Nanobody mutations at a helical surface of an XRE family regulator

A surface that mixes greasy side chains with carboxylates and exposed backbone poses an awkward chemical problem: a binder has to cover the nonpolar parts while compensating the polar groups for the water they lose. The site here was such a surface, formed by helices and their connecting loops in an XRE family transcriptional regulator from Eubacteriales, and the binder was a nanobody (VHH).

Target sequence: MKAKYIGERITELRLKMEVSEYQMSYDLGHNKNYIRAITSGRSLPSVTGLFDIIDYFGLTPSEFFDTDYWNDMSEDL

Starting nanobody: QVQLVESGGGLVQAGGSLRLSCAASGSTISDKVTGWYRQAPGKQRELVAAIFRSGRINYADSVKGRFTLSRDNAKNTVYLQMNSLKPEDTAVYYCNVNRLFFYWGQGTQVTVSS

Co-folded model of the target and the binder:
């Protein structure tokens, strides 16, 4: 499921940056549970919210999605 | 590689104003999240303000309405205008840019006397 990718990719990148879900939520200007809700699968970010998250990591959208897991999903189609 | 140089700190009386500058080199800041954090003695570093690629600005609640973050892309520089300063604003202020890591400047001291 493509929505699951977003939560898992955020977790991967967040751990590399050594920032907590709470701190990342505040840095983005959201309530403390914002990132946890996305990474737990309870919610999705808006399109604008997703781009802010990608920018927070300092990535391009293509870099966020250029992973083996995402590319393997495309091949199943 | 990425270098961030803060300036504009100093001693000011409560109610006064300061303008901090952060000049970046080795990377363009217009396409990255850039802003300011601060750290008072014995406390954790906390967000003050950050500007996103879209131009959206996130302010900490404690500074909202008093501080203004701006970006000059031609000079590769961000500014923090601090008005109505309070003794609680006393801290070392750090410029920050994100690229898979948090990059920090050396910090500039702001001291607000009562």
């Amino acid at each position: 499921m493509k929505a699951k990718y977003i939560g898992e990719r955020i977790t991967e990148l967040r751990l590399k940056m050594e920032v907590s879900e709470y701190q990342m939520s505040y840095d983005l200007g959201h309530n403390k549970n914002y990132i946890r809700a996305i990474t737990s699968g309870r919610s999705l970010p808006s399109v604008t919210g997703l781009f802010d998250i990608i920018d927070y990591f300092g990535l391009t959208p293509s870099e966020f999605f250029d992973t083996d897991y995402w590319n393997d999903m495309s091949e199943d189609l | 590689q990425v270098q961030l140089v803060e300036s504009g700190g100093g001693l000011v009386q409560a109610g006064g104003s300061l303008r901090l500058s952060c000049a970046a080199s080795g990377s363009t800041i217009s396409d990255k999240v850039t802003g300011w954090y601060r750290q008072a003695p014995g406390k954790q570093r906390e967000l003050v303000a950050a500007i996103f690629r879209s131009g959206r600005i996130n302010y900490a609640d404690s500074v909202k309405g008093r501080f203004t973050l701006s970006r000059d892309n031609a000079k590769n520089t961000v500014y923090l205008q601090m008005n109505s300063l309070k003794p609680e604003d006393t801290a070392v202020y750090y410029c920050n840019v994100n690229r898979l890591f948090f990059y920090w400047g050396q910090g500039t001291q702001v001291t607000v006397s009562s």

Every structure and every effect on binding described here came from computation, with no experiment behind it. Numbering runs sequentially along each chain and follows no antibody scheme. Each mutant was made from, and compared with, the working design, meaning the best one up to that point.

1. F102R, in the nanobody's CDR3, caused a large decrease in predicted affinity. The phenylalanine had rested against target M17, V19 and Y56, a nonpolar cluster well suited to an aromatic ring. The model could not place the arginine mutant reliably, so there were no new contacts to interpret. The starting sequence remained the working design.

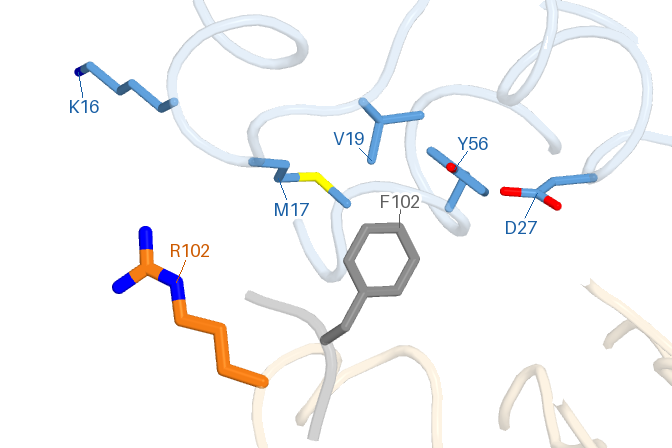
F102R is shown with the old side chain in gray, the new one in orange, and target K16, M17, V19, D27 and Y56 in blue. Dashes in these pictures mark polar contacts in a single prediction; the discussion ignores those that don't recur across predictions.

2. With L100F, also in CDR3, the nanobody was far less likely to bind, by the model. L100 had made a backbone-to-backbone hydrogen bond with target F57 while its side chain lay against target L59. The mutant gave no trustworthy complex. A rigid ring may have been too bulky for a spot where the two main chains came so close, and leucine stayed.

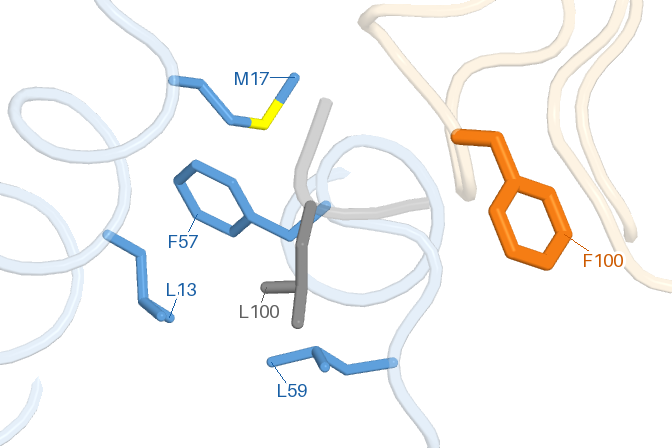
L100F is laid onto the earlier design's pose, beside target L13, M17, F57 and L59.

3. S54A, in CDR2, left predicted affinity essentially unchanged. The serine had only grazed target D52, and the alanine made no consistent contact, which suggested that the hydroxyl contributed little. The mutation was not carried forward.

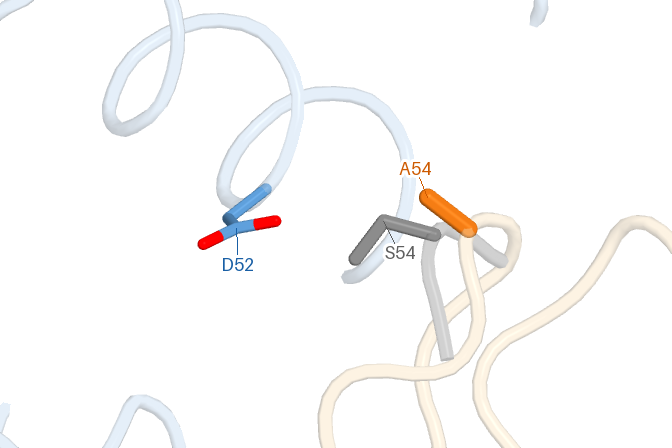
S54A is shown with target D52.

4. Predicted affinity fell sharply with N98Y, in CDR3. The asparagine had sat against target M17 and hydrogen-bonded to the backbone of target Y56. No reliable binding mode emerged for the mutant. Tyrosine probably could not reproduce the compact amide's bond in the available space, and N98 was retained.

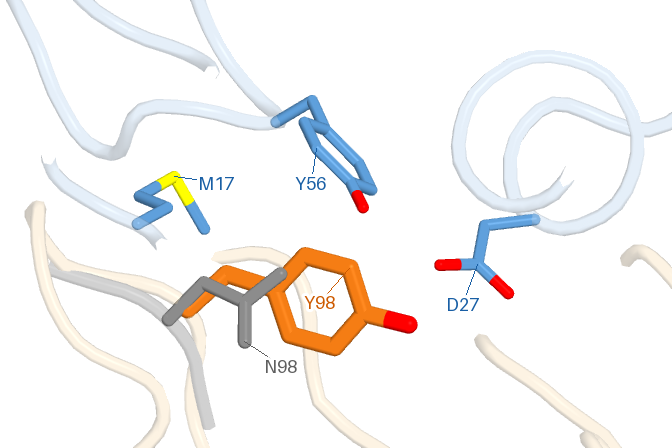
N98Y appears with target M17, D27 and Y56.

5. The CDR3 double mutant F101M/F102I was much less likely to bind, by the model. F101 had only brushed target M17, whereas F102 had covered target M17, V19 and Y56. Both replacements were hydrophobic, yet the model found no convincing placement. The separate costs of the two mutations could not be assigned, and neither was kept.

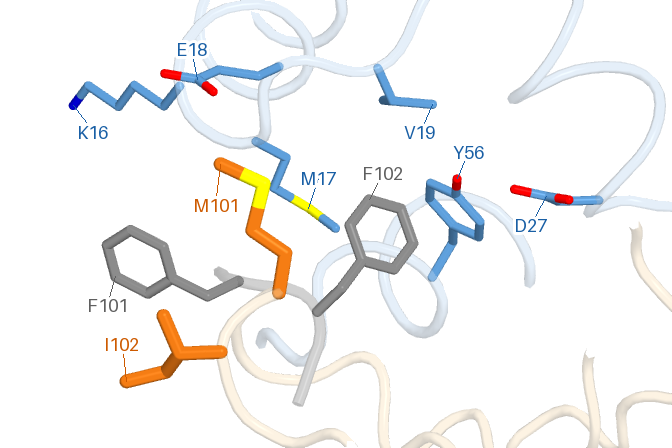
F101M/F102I is overlaid on the earlier design's pose, with target K16, M17, E18, V19, D27 and Y56.

6. K32L/F102R, pairing a CDR1 mutation with one in CDR3, increased predicted affinity and became the working design. K32 had made no steady contact, and L32 just reached target G58. R102 gave up the ring's packing on target V19 and Y56, but stayed against M17 and formed a salt bridge with target D27. Arginine can do both because its charge sits at the end of an aliphatic stem. Since F102R alone had fared so badly, K32L evidently mattered in this combination, although its faint contact did not explain why. K32L was never tested alone.

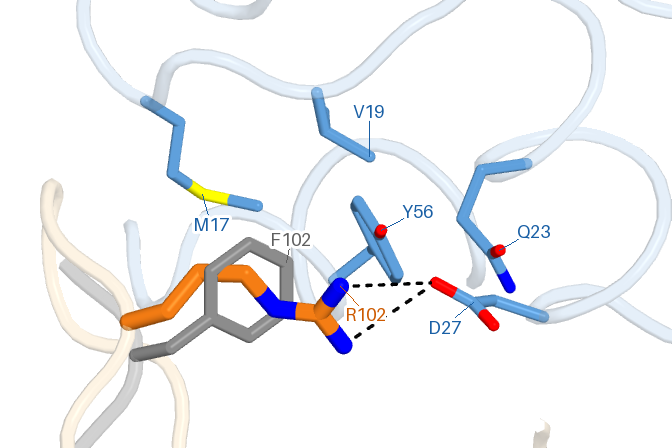
The F102R mutation of K32L/F102R is shown with target M17, V19, Q23, D27 and Y56.

7. V33Y, in CDR1, raised predicted affinity and was carried forward. Valine had touched target D55 and Y56. Tyrosine kept the packing against Y56 and added a hydrogen bond to the backbone of target D27, while binder N58 lost its contact with target G29. The likely advantage was that one side chain could now cover an aromatic neighbour and also reach a polar main-chain group.

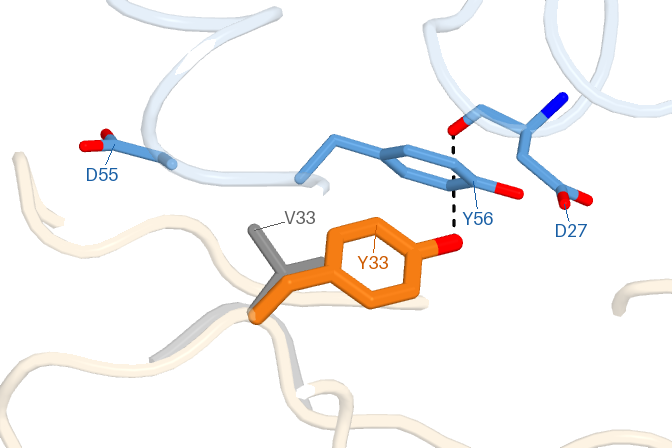
V33Y is shown beside target D27, D55 and Y56.

8. Y33K, at the same position, made the nanobody less likely to bind, by the model. Lysine still lay against target Y56 but lacked the bond to the target D27 backbone. Elsewhere, binder F52 came away from target D52, and binder R102 exchanged its D27 salt bridge for a hydrogen bond to the target E18 backbone and packing on V19. Simply reaching Y56 was apparently not enough, and tyrosine stayed.

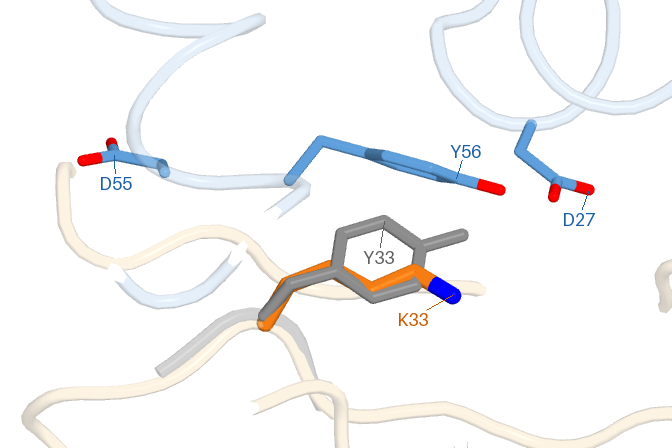
Y33K is drawn with target D27, D55 and Y56.

9. Predicted affinity decreased with R56D/N98H, spanning CDR2 and CDR3. Binder R56 had formed a salt bridge with target D52 and a hydrogen bond to the target L28 backbone. Aspartate lost both and put a negative charge beside D52. H98 preserved the asparagine's contacts and added packing on target Y56, while binder R102 again left target D27 for E18 and V19. Charge repulsion was the most plausible culprit, but neither mutation was tested alone. Both were dropped.

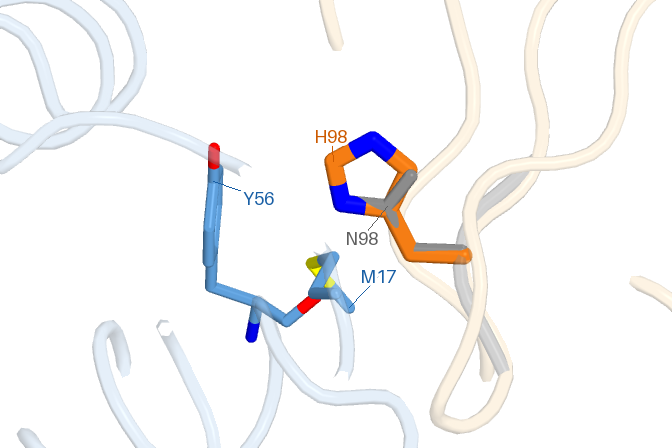
The N98H mutation of R56D/N98H is shown with target M17 and Y56.

10. R99H, in CDR3, made no appreciable difference to predicted affinity. Arginine had packed against target G58, hydrogen-bonded to its backbone and formed a salt bridge with target E63. Histidine kept only the packing. The polar contacts may have been worth little, as often happens when water competes for them. The working design kept R99.

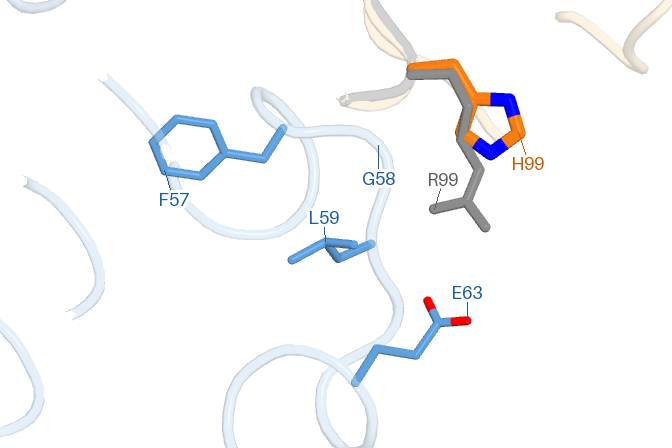
R99H appears beside target F57, G58, L59 and E63.

11. With R53P, in CDR2, the nanobody was more likely to bind, by the model, and this mutant became the working design. Both residues lay against target D55, and the only other change was that binder L32 lost contact with target G58, so the contacts did not explain the gain. Proline might have steadied the loop in a suitable shape, but that was conjecture.

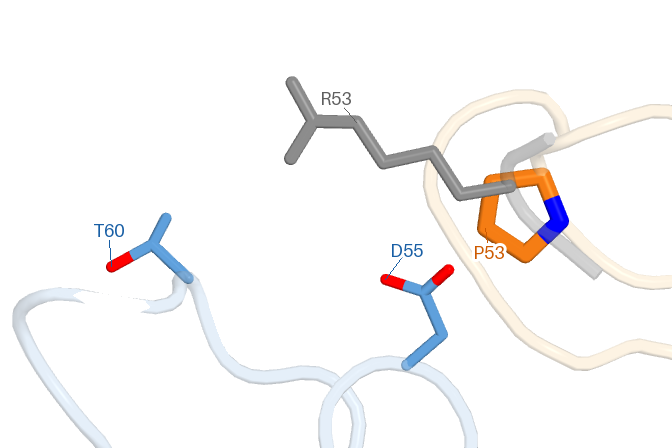
R53P is shown with target D55 and T60.

12. N98D lowered predicted affinity and was not kept. Aspartate remained against target M17 but lost the hydrogen bond to the target Y56 backbone. New packing of binder N58 on target G29 and binder R102 on target V19 did not compensate. Aspartate is about the size of asparagine but charged and normally unable to donate a hydrogen bond, so the result pointed to a need for a donor here.

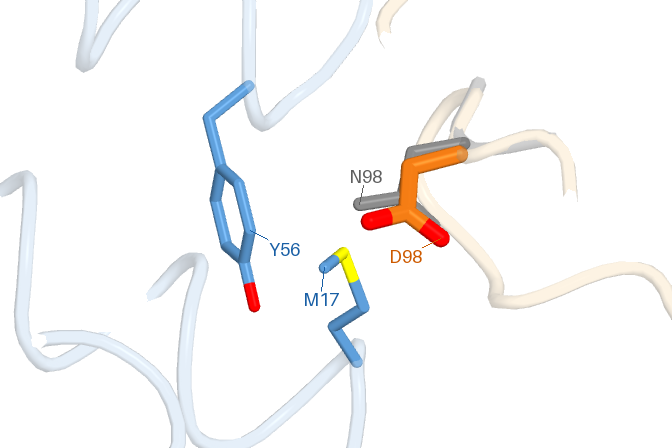
N98D is drawn with target M17 and Y56.

13. N98Y, tried now on the updated working design, decreased predicted affinity. This time the complex could be interpreted: tyrosine packed against target M17 and F57 but made no bond to the Y56 backbone. Binder L100 also lost its backbone bond to target F57 and its contact with L59, and binder R102 lost its salt bridge to target D27. The large ring seemed to gain its own packing by displacing the rest of CDR3, and N98 stayed.

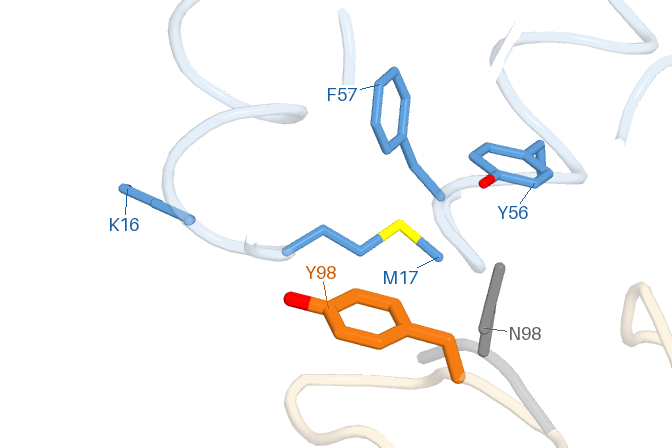
N98Y is shown among target K16, M17, Y56 and F57.

14. The N98Q mutant was about as likely to bind as the working design, by the model. Glutamine preserved both the contact with target M17 and the bond to the target Y56 backbone, and added some packing on Y56. This supported the idea that the hydrogen bond mattered and that a little extra length was tolerable. The mutation was not adopted.

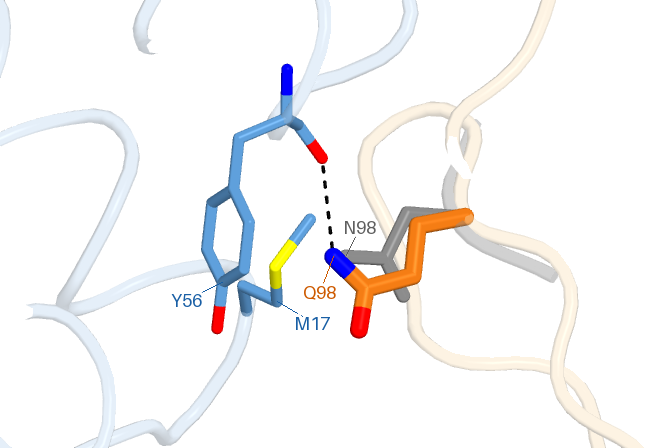
N98Q appears with target M17 and Y56.

15. Predicted affinity held steady with F101Y, in CDR3. Phenylalanine had skimmed target K16 and M17, and tyrosine settled more firmly against K16. The position appeared too peripheral for that to count for much, and F101 remained.

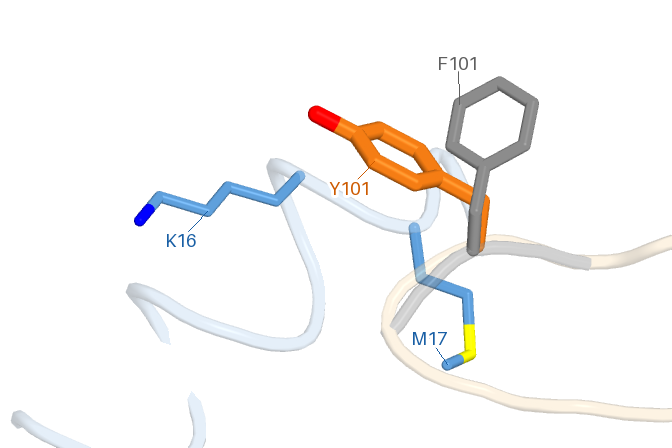
F101Y is shown beside target K16 and M17.

16. Y33T/L100M, in CDR1 and CDR3, reduced predicted affinity. Threonine hydrogen-bonded to the backbone of target D55 but lost the tyrosine's contacts with target D27 and Y56. Methionine reproduced the leucine's contacts with target F57 and L59. Binder F52 left target D52, while binder L32 and L47 picked up target G58 and Y26, respectively. The contacts made Y33T the likelier cause, though the pairing left that unproven. Neither mutation was kept.

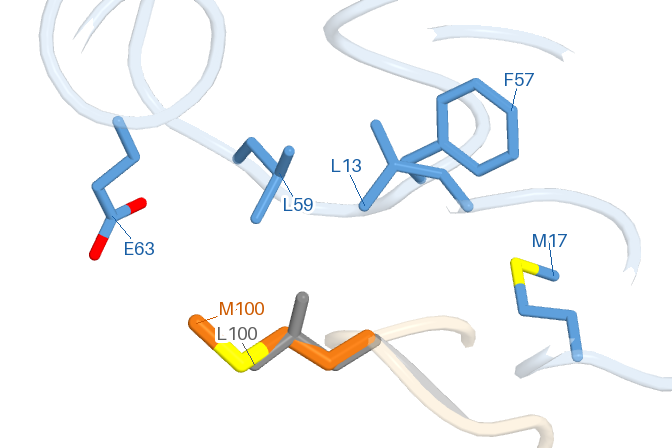
The L100M mutation of Y33T/L100M is shown with target L13, M17, F57, L59 and E63.

17. N58R, in CDR2, left the nanobody about as likely to bind, by the model. Asparagine had hydrogen-bonded to the backbone of target Y26 and D27. Arginine kept the Y26 bond and lay against target Y26 and G29, but both it and binder Y33 lacked a bond to the D27 backbone. Binder L32 and L47 gained contacts with target G58 and Y26, respectively. Added packing may have offset the lost hydrogen bonds, and N58 was retained.

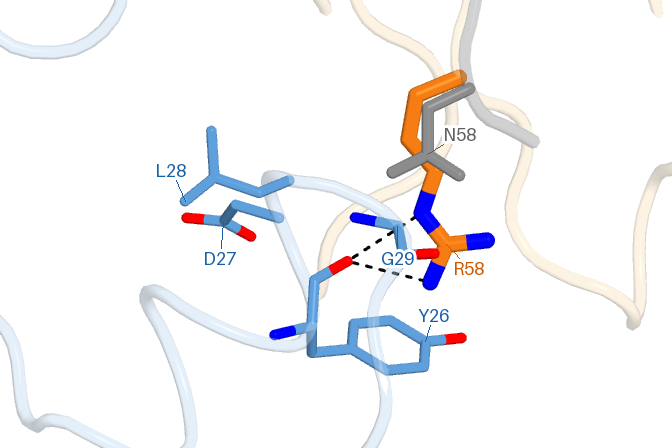
N58R is drawn with target Y26, D27, L28 and G29.

18. N58Y brought a decrease in predicted affinity and was discarded. Tyrosine rested on target G29 but bonded to the backbone of neither Y26 nor D27. Set beside the arginine mutant, this suggested that packing alone was insufficient here and that some hydrogen bonding to the target's main chain had to survive.

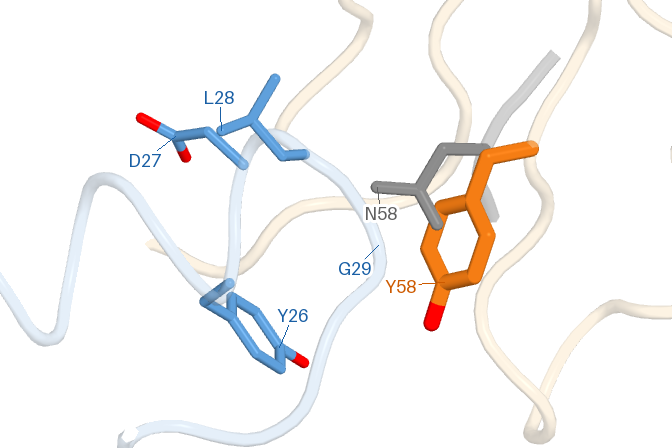
N58Y is shown with target Y26, D27, L28 and G29.

The best design overall was mutant 11, carrying K32L/V33Y/R53P/F102R. Its predicted affinity was far higher than that of the starting nanobody, and its interface was modelled with confidence.

Final nanobody: QVQLVESGGGLVQAGGSLRLSCAASGSTISDLYTGWYRQAPGKQRELVAAIFPSGRINYADSVKGRFTLSRDNAKNTVYLQMNSLKPEDTAVYYCNVNRLFRYWGQGTQVTVSS

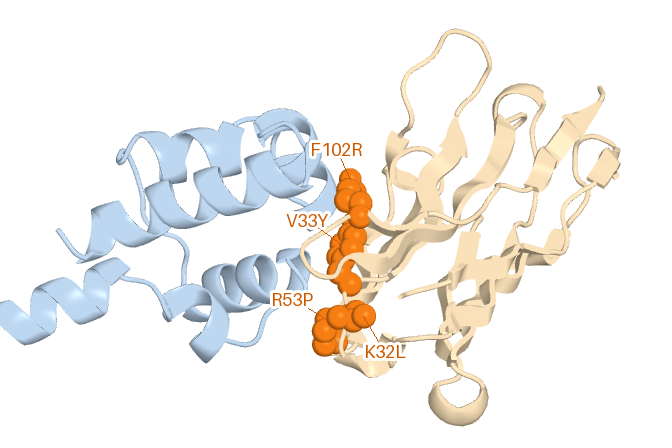
The whole final complex is shown with the target in pale blue, the binder in pale orange and the side chains that differ from the start as orange spheres.

For this target, the predictions favored a binder that hydrogen-bonded to exposed backbone while covering the neighbouring side chains. Around target Y26 to L28, that meant tyrosine at binder position 33, a hydrogen-bonding residue such as asparagine or arginine at 58, and arginine at 56, which also paired with target D52. Binder F52 and framework Y37 contacted this region too, but were never varied. Along target Y56 to L59, the model favored a neutral amide at binder position 98 and leucine at 100, with its backbone bond intact. It also preferred proline at 53, and arginine at 102 bridging target M17 and D27 when leucine occupied position 32.

Binder positions 54, 99 and 101 tolerated the single substitutions tried. The changes to avoid, by these predictions, were tyrosine or aspartate at 98, phenylalanine at 100, tyrosine at 58, lysine and probably threonine at 33, arginine at 102 with K32 still in place, and probably an acidic side chain facing target D52.